Client: What surface of the target does this nanobody cover?

Consultant: A patch of helices and adjoining loops, mixing hydrophobic and charged side chains, on the phospholipid/cholesterol/gamma-HCH transporter ATP-binding protein from Ichthyocystis. All structures and binding effects here are computed, not measured.

Client: I number each chain sequentially, without an antibody scheme.

The target is: MRAFSYRAIYLSGVDFFRGQTKVLSDIGFSVGAGELVAVMGHSGCGKTTLLELVSGLLFPTKGVVEICHRNLNICTTGELFGIRRQMGILFQTGALFGDLSVFDNVAFPLRELTFLPEDAVRDLTWMKLEAVGLRSAAQLFPAELSGGMARRVALARAVALDPRVLLCDEPFSGLDPVSVRTTANLIRSVTDIFRSATMVITHNIGESIRIFDRIFLLMGGSLVFDGSSEDMFSSENEMVKNFISGKFDKSPSKSVPLSDLTLAENLRIS

The starting nanobody is: QVQLVESGGGLVQVGGSLRLSCVVSGSIRYYLIMGWYRQAPGKRREMVADIFFLGFPIYAGSVKGRFTISRDNAKKTSYLQMNNVKPEDTGVYYCRLVYFSIYWGQGTQVTVSS

In silico complex, binder last:
Amino acid sequence: MRAFSYRAIYLSGVDFFRGQTKVLSDIGFSVGAGELVAVMGHSGCGKTTLLELVSGLLFPTKGVVEICHRNLNICTTGELFGIRRQMGILFQTGALFGDLSVFDNVAFPLRELTFLPEDAVRDLTWMKLEAVGLRSAAQLFPAELSGGMARRVALARAVALDPRVLLCDEPFSGLDPVSVRTTANLIRSVTDIFRSATMVITHNIGESIRIFDRIFLLMGGSLVFDGSSEDMFSSENEMVKNFISGKFDKSPSKSVPLSDLTLAENLRIS
Amino acid sequence: QVQLVESGGGLVQVGGSLRLSCVVSGSIRYYLIMGWYRQAPGKRREMVADIFFLGFPIYAGSVKGRFTISRDNAKKTSYLQMNNVKPEDTGVYYCRLVYFSIYWGQGTQVTVSS
């Protein structure tokens, strides 16, 4: 049994309005160091907004968001920058710099955000590439990579600074079942090695489900389930049962779609 | 070529203190994680504390507030300061290094007696 003694992500009583529309209502949960959780739900349920709140790109209308025991609502701009350096993100789009080698992509955060000498950058970059099984590909460029290799490089870059929080935005999208299993196992392995509090936004309830310590189900802006995958599949809650079976379609109102501009695009340059 | 040698184990009374040391051989300047794990009789090896090269320690809930991990780069040594020890802290304590591979020491026995 994994011990999750350090809560790197903590939300309590969180509401969020986008204009007049309540997007999130009374959201509360925590994620500990070394804990790997999924946030699931249909399009438009508030998953992207939740990711933006955890990253500090948005601030709650009500309630508390703490990252690494710092309340984001009262942080200065400088404090928020420091908290963001404790975050890594695996982007849905991959987002590798095409003009940089694999090595240089993974080294980029170390070079831009630390004062480490180049021999340290080199050694740490090699070790991160080894952790994702791509040391031999270090000289390649993104155009030369398979989709699976590109995901591994992006993950190595996301953990380049040993982040306390790792956010993965739809990391299984577009993958066949074997590739989903491989990517899921890699995310599990990285979480275990680096002890990150890892939150994965996903709708995949098949090949990936077994890696998660806990699953959060978000419906209509509310958290309707928080438990293990085993608890989820044995749940008596009709909303949970309907989500698992694919029967939840009771009025997917065409409410304003959440922006598809990802957290990744806002953080990639920062 | 990389070897980890633990020392500082022994008998300690409940409520007492003990300091474990782990010396890393070789020319290692940079690493991902140094850590301390323990194994009680009949149980699986469990994490006690990890410290990352880039800066922060993580502790098992059972030891948080009582144990402190630290390091001395000049001596290539990591330390586990064990304060206010309890009988459940009894076990073999292993030093762990995550470098290009995972390396383990041979262990040092800690026995907490009343």
């Amino acid at each position: 049994m994994r011990a999750f003694s350090y809560r790197a992500i903590y939300l309590s009583g969180v509401d969020f309005f986008r204009g007049q529309t309540k997007v999130l209502s009374d959201i509360g949960f925590s994620v500990g160091a070394g804990e790997l959780v999924a946030v699931m739900g249909h399009s438009g349920c508030g998953k992207t907004t939740l990711l933006e709140l955890v990253s500090g790109l948005l601030f709650p209308t009500k309630g508390v968001v703490e990252i690494c025991h710092r309340n984001l609502n009262i942080c200065t701009t400088g404090e928020l920058f420091g908290i963001r350096r404790q975050m890594g993100i695996l982007f849905q789009t991959g987002a590798l710099f095409g003009d940089l080698s694999v090595f240089d992509n993974v080294a980029f955060p170390l070079r831009e955000l630390t004062f480490l000498p180049e021999d340290a950058v080199r050694d740490l970059t090699w070790m991160k590439l080894e952790a994702v099984g791509l040391r031999s590909a270090a000289q390649l460029f993104p155009a030369e990579l398979s989709g699976g290799m590109a995901r591994r490089v992006a993950l190595a870059r996301a953990v380049a600074l040993d982040p306390r929080v790792l956010l993965c935005d739809e990391p299984f999208s577009g993958l066949d079942p074997v590739s989903v299993r491989t990517t899921a196992n890699l995310i599990r392995s990285v979480t275990d090695i680096f002890r990150s509090a890892t939150m994965v936004i996903t709708h995949n309830i098949g090949e990936s489900i077994r890696i998660f310590d806990r699953i959060f189900l978000l419906m209509g802006g509310s958290l309707v389930f928080d438990g293990s995958s085993e608890d989820m599949f044995s749940s008596e809650n009709e909303m949970v049962k309907n989500f698992i079976s694919g029967k939840f379609d009771k009025s997917p109102s065409k409410s304003v779609p959440l922006s598809d501009l990802t957290l990744a695009e806002n953080l990639r340059i920062s | 070529q990389v070897q980890l040698v633990e020392s500082g184990g022994g008998l300690v009374q409940v409520g007492g203190s003990l300091r474990l040391s782990c010396v890393v051989s070789g020319s290692i300047r940079y690493y991902l994680i140094m850590g301390w794990y323990r194994q009680a009789p009949g149980k699986r090896r469990e994490m006690v504390a990890d410290i990352f090269f880039l800066g922060f320690p993580i502790y098992a809930g059972s030891v948080k507030g009582r144990f402190t991990i630290s390091r001395d780069n000049a001596k290539k040594t990591s330390y586990l300061q064990m304060n206010n020890v309890k009988p459940e802290d009894t076990g073999v304590y292993y030093c762990r290094l995550v470098y290009f591979s995972i390396y383990w020491g041979q262990g040092t026995q800690v026995t907490v007696s009343s």

Binder F56, in CDR2, rests against target R164. What's the verdict on F56R?

Consultant: Favourable: predicted binding improves greatly, and this design becomes the reference. R56 hydrogen-bonds to the target backbone at D162, P163, F194 and R195, which probably outweighs the nearby positive charge of R164.

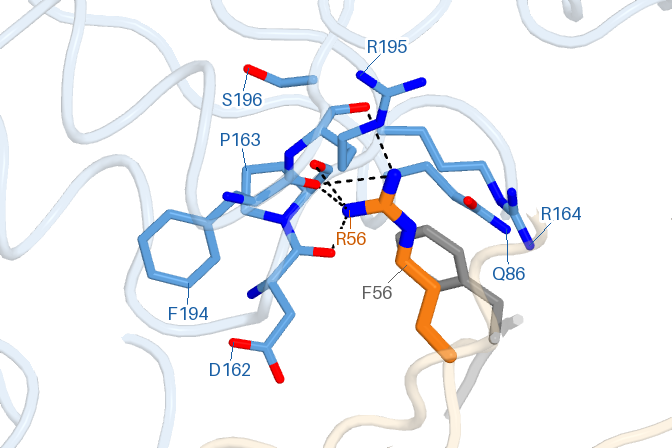
F56R, with the old side chain gray, the new one orange, and target residues including D162, P163, R164, F194 and R195 blue. Dashes in these pictures mark polar contacts in a single prediction; the text goes by what most predictions agree on, which may be fewer bonds.

Client: Binder L32, in CDR1, contacts target K128 and F194. Before I order L32G, does it hurt binding?

Consultant: Yes, predicted binding suffers. Glycine only grazes target M127, and binder Y31 replaces Y30 against target D119 and A120. Losing the leucine may let the loop shift.

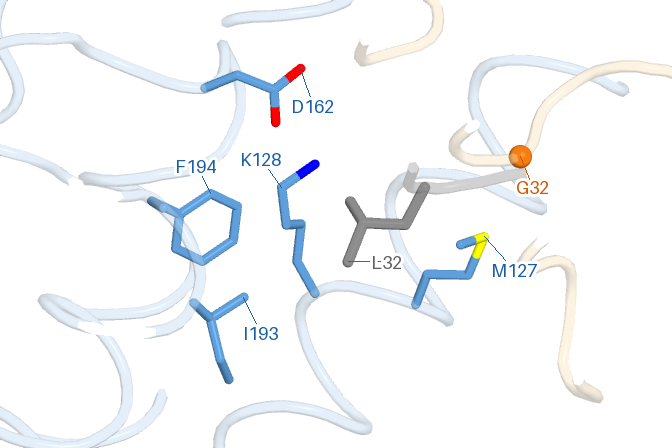
L32G with target M127, K128 and F194.

Client: Binder Y31 grazes target L124 and M127, L54 meets target L116 and L161, and R56 bonds to the target backbone. Is Y31F/L54I/R56V better, worse or the same as the reference?

Consultant: Far worse in the prediction, with no reliable binding pose. Valine cannot make arginine's side-chain hydrogen bonds, though any of these mutations could contribute.

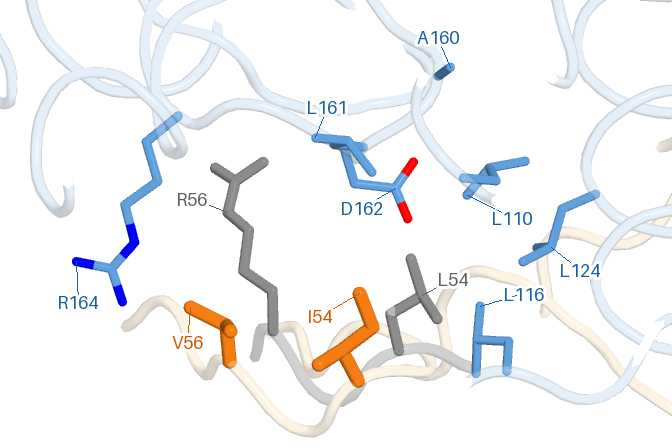
R56V and L54I with target L116, L161, D162 and R164.

Client: Binder F53 touches target L124, and Y99, in CDR3, touches target M127. Does F53W/Y99R weaken or strengthen the association?

Consultant: It weakens it greatly in the prediction. Both contacts persist, and R99 adds a salt bridge to target D123, so the contacts don't explain the loss.

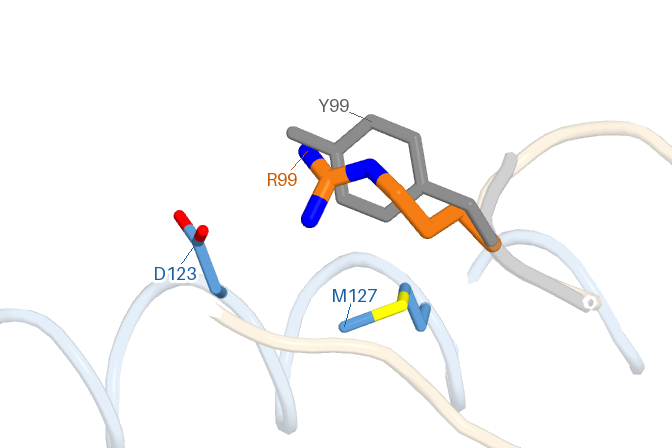
Y99R with target D123 and M127.

Client: Binder F52 lies against target D162 and F194, while Y31 skims the surface. Is Y31L/F52Y deleterious to binding?

Consultant: Yes, it is predicted to be severely deleterious. No dependable pose emerges, and this pairing cannot separate the mutations' effects.

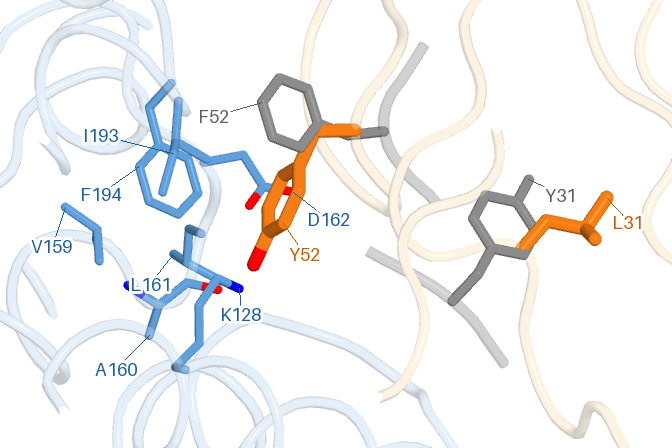
F52Y and Y31L, overlaid on the reference pose, with target K128, D162 and F194.

Client: Binder Y30 hydrogen-bonds to target D119 and also contacts A120 and D123. What's the verdict on Y30N with F52H, which replaces the ring beside target D162 and F194?

Consultant: Unfavourable, with much weaker predicted binding and an uncertain placement. Smaller, more polar side chains may cover these patches poorly.

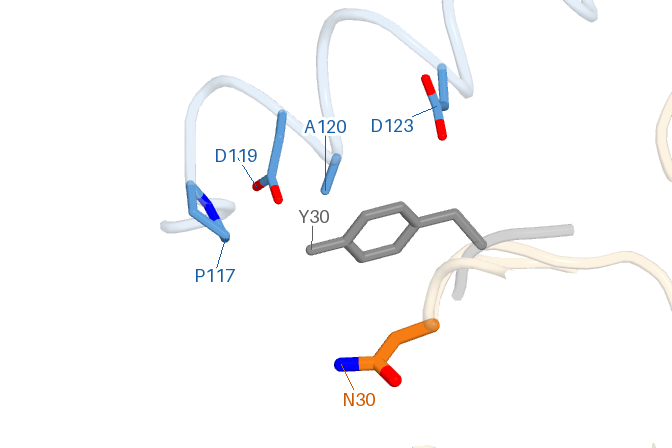
Y30N, overlaid on the reference pose, with target D119, A120 and D123.

Client: Before I order F52P alone, changing that same contact with target D162 and F194, does it hurt binding?

Consultant: Yes, modelled binding suffers. Proline keeps only the D162 contact. Despite gains elsewhere, binder R56 loses its bonds to target D162 and P163, perhaps because proline constrains the CDR2 backbone.

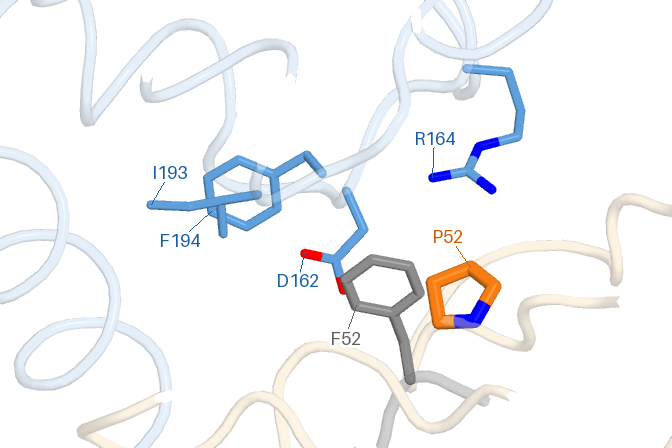
F52P with target D162, R164 and F194.

Client: Binder R29 forms a salt bridge with target D119, F53 touches target L124, and R56 holds the target backbone. How does R29Y/F53P/R56I compare with the reference?

Consultant: Predicted binding is far worse, without a trustworthy pose. Losing both arginines' polar contacts is a plausible cause, as is proline distorting CDR2.

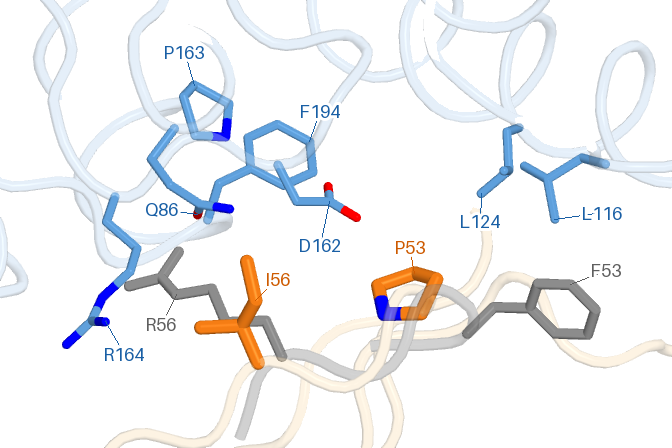
R56I and F53P with target L124, D162, P163 and R164.

Client: Binder F53 and Y99 meet target L124 and M127, respectively. Does F53N/Y99L weaken or strengthen the association?

Consultant: It sharply weakens the computed association, leaving the placement unclear. Those hydrophobic target residues may prefer larger partners, but neither mutation is isolated.

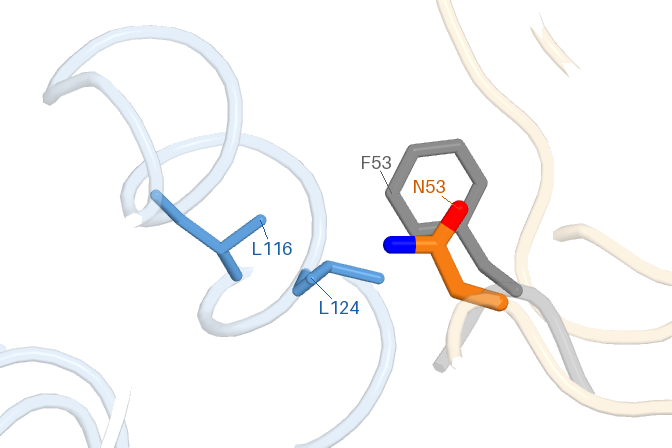
F53N, overlaid on the reference pose, with target L116 and L124.

Client: Binder Y31 only brushes target L124 and M127. Is Y31L alone deleterious?

Consultant: Yes, strongly so in the prediction. L31 makes no lasting contact, binder L32 trades target K128 and F194 for M127, and R56 loses its bond to target R195. The tyrosine may help position CDR1.

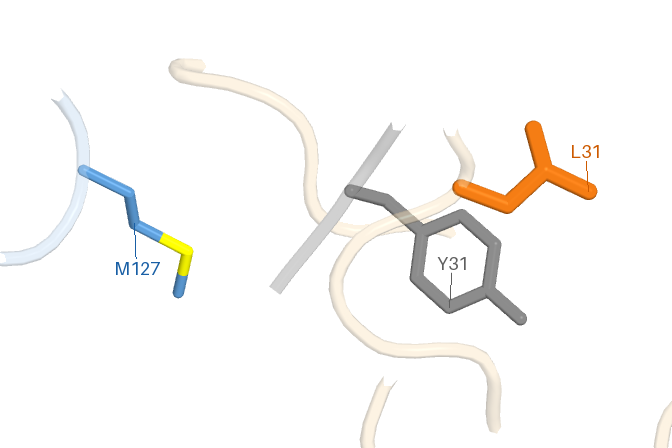
Y31L with target M127.

Client: What's the verdict on Y30E, replacing the binder ring that lies along target D119, A120 and D123?

Consultant: Unfavourable, with far weaker predicted binding and no convincing pose. Glutamate removes the aromatic surface and is probably repelled by those aspartates.

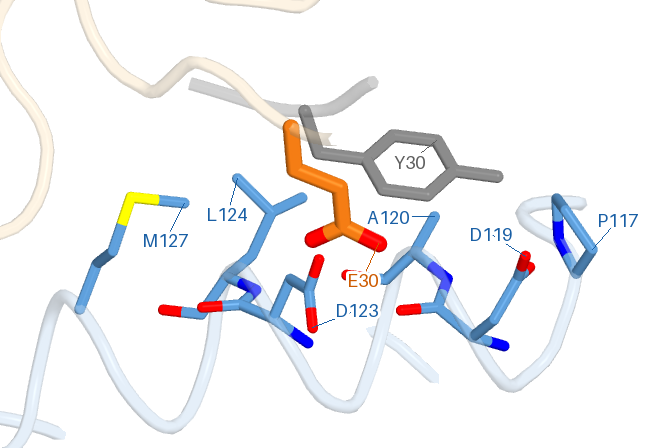
Y30E, overlaid on the reference pose, with target D119, A120 and D123.

Client: Binder R29 pairs with target D119, I33 just reaches target I193, and Y99 rests on target M127. Before I order R29T/I33Y/Y99L, does it hurt binding?

Consultant: Yes, predicted binding suffers badly, and the binder cannot be placed reliably. Threonine is uncharged and cannot keep the salt bridge, but the other mutations may share the blame.

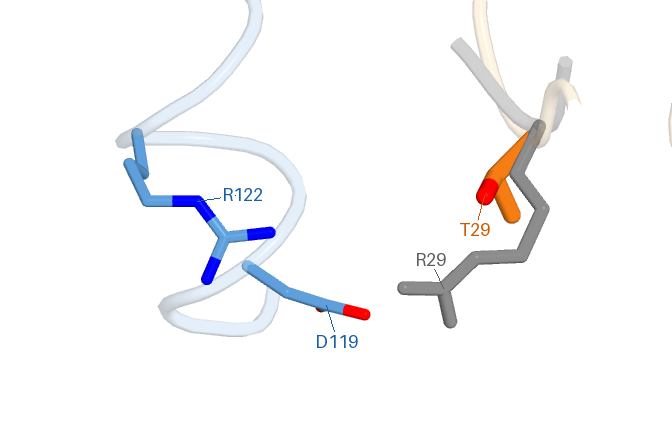
R29T, overlaid on the reference pose, with target D119 and R122.

Client: Binder I58, in CDR2, leans on target R195, and Y99 on target M127. Is I58D/Y99R better, worse or the same as the reference?

Consultant: Better in the prediction, and both mutations join the reference. Those contacts remain, while D58 forms a salt bridge with target R195 and R99 with target D123. Charge pairing probably helps, though neither earns sole credit. It also suggests that F53W may be the liability in F53W/Y99R.

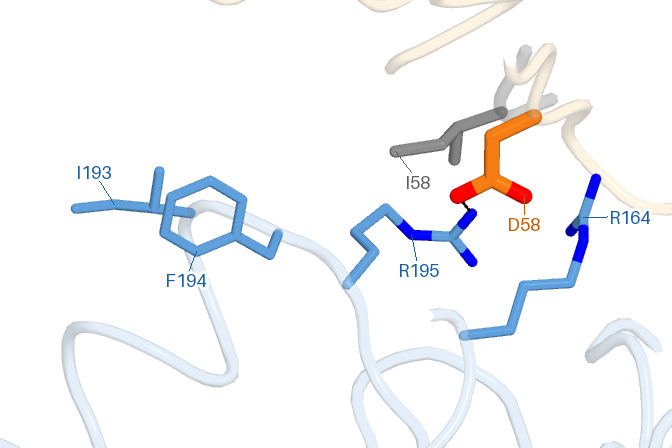
I58D with target R164 and R195.

Client: Binder Y31 still skims target L124 and M127. Does Y31F weaken or strengthen the association?

Consultant: It weakens the modelled association. F31 skims the same residues, and binder F53 gains a contact with target L116, so the contacts offer no explanation. The tyrosine hydroxyl seems to matter, perhaps for the loop's shape.

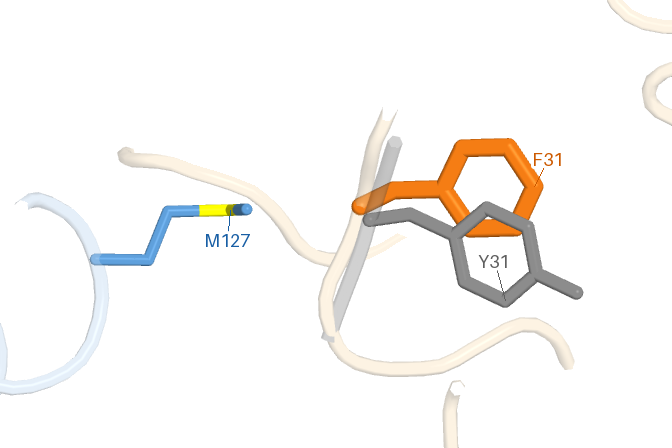
Y31F with target M127.

Client: Binder D58 pairs with target R195, which Y59 brushes, and Y31 keeps its light contact with target L124 and M127. Is Y31F/D58L/Y59V deleterious?

Consultant: Yes, computed binding falls steeply. L58 lies against target F4, A33 and R195, V59 grazes target S5, and F31 touches what the tyrosine does. Binder Y37 and D50 gain polar contacts with target R195, but the D58 salt bridge is gone, as is the bond from R56 to target P163. Those losses may add to the cost of Y31F.

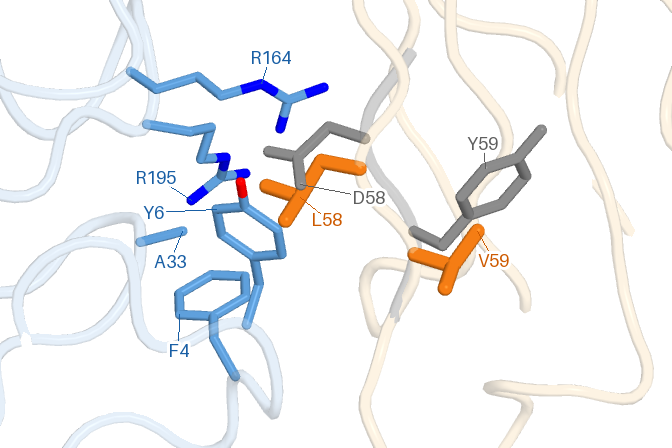
D58L and Y59V with target F4, A33, R164 and R195.

Client: Binder R29 pairs with target D119, F52 contacts target D162 and F194, and the P57 backbone hydrogen-bonds to target R164. What's the verdict on R29K/F52G/P57I?

Consultant: Favourable: predicted binding improves, and all three enter the reference. K29 keeps the salt bridge and I57 the backbone bond, while G52 has no lasting contact. Binder L32 and I33 now reach target F194, R56 trades its bond to target D162 for one to R195, and L54 loses target L116. Removing the ring and the proline may let the loops settle differently, but no single mutation can be credited.

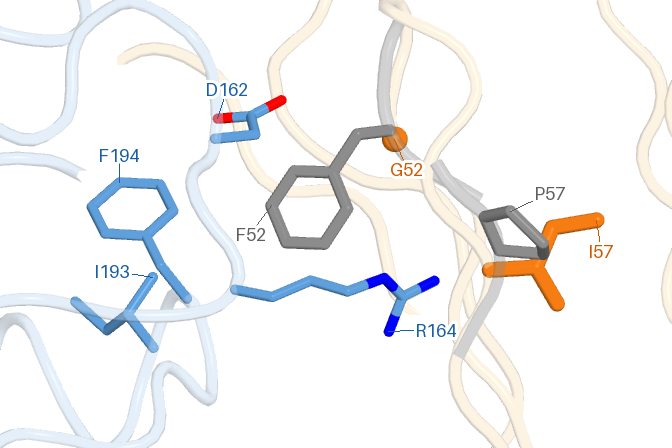
F52G and P57I with target D162, R164, I193 and F194.

Client: Which design is best overall?

Consultant: That one, carrying R29K, F52G, F56R, P57I, I58D and Y99R. It is predicted to bind far better than the start, with a confidently modelled interface.

Its sequence is: QVQLVESGGGLVQVGGSLRLSCVVSGSIKYYLIMGWYRQAPGKRREMVADIGFLGRIDYAGSVKGRFTISRDNAKKTSYLQMNNVKPEDTGVYYCRLVRFSIYWGQGTQVTVSS

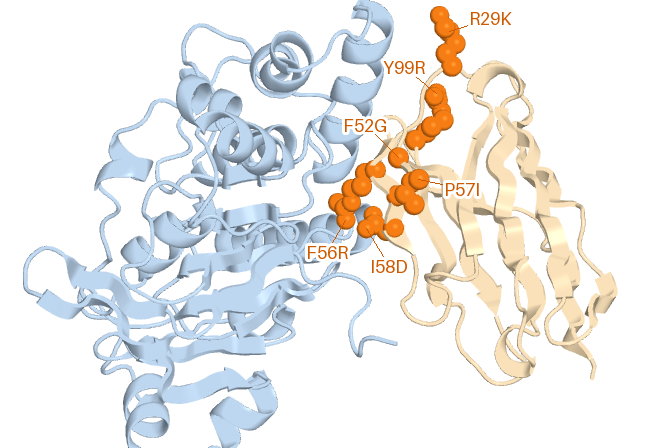
The final complex, with the target pale blue, the binder pale orange, and side chains that differ from the start as orange spheres.

Client: What does this target want from a binder?

Consultant: Most clearly, the predictions favour arginine at binder position 56, bonding to the backbone of target P163, F194 and R195. They also favour a positive charge at 29 and tyrosine at 30 beside target D119, tyrosine at 31 despite its slight contact, and leucine at 32 against target M127, K128 and F194. Binder L54 covers target L161, and F100 covers target W126 and M127. Binder D58 and R99 are favoured as a pair, although in the final model D58 bridges to target R164 instead, and R99 keeps only its contact with target M127.

The predictions argue against an acid at binder position 30, leucine or phenylalanine at 31, glycine at 32 and proline at 52. Designs that replace F53 or put a branched hydrophobic side chain at 56 also fare poorly, though always alongside other mutations.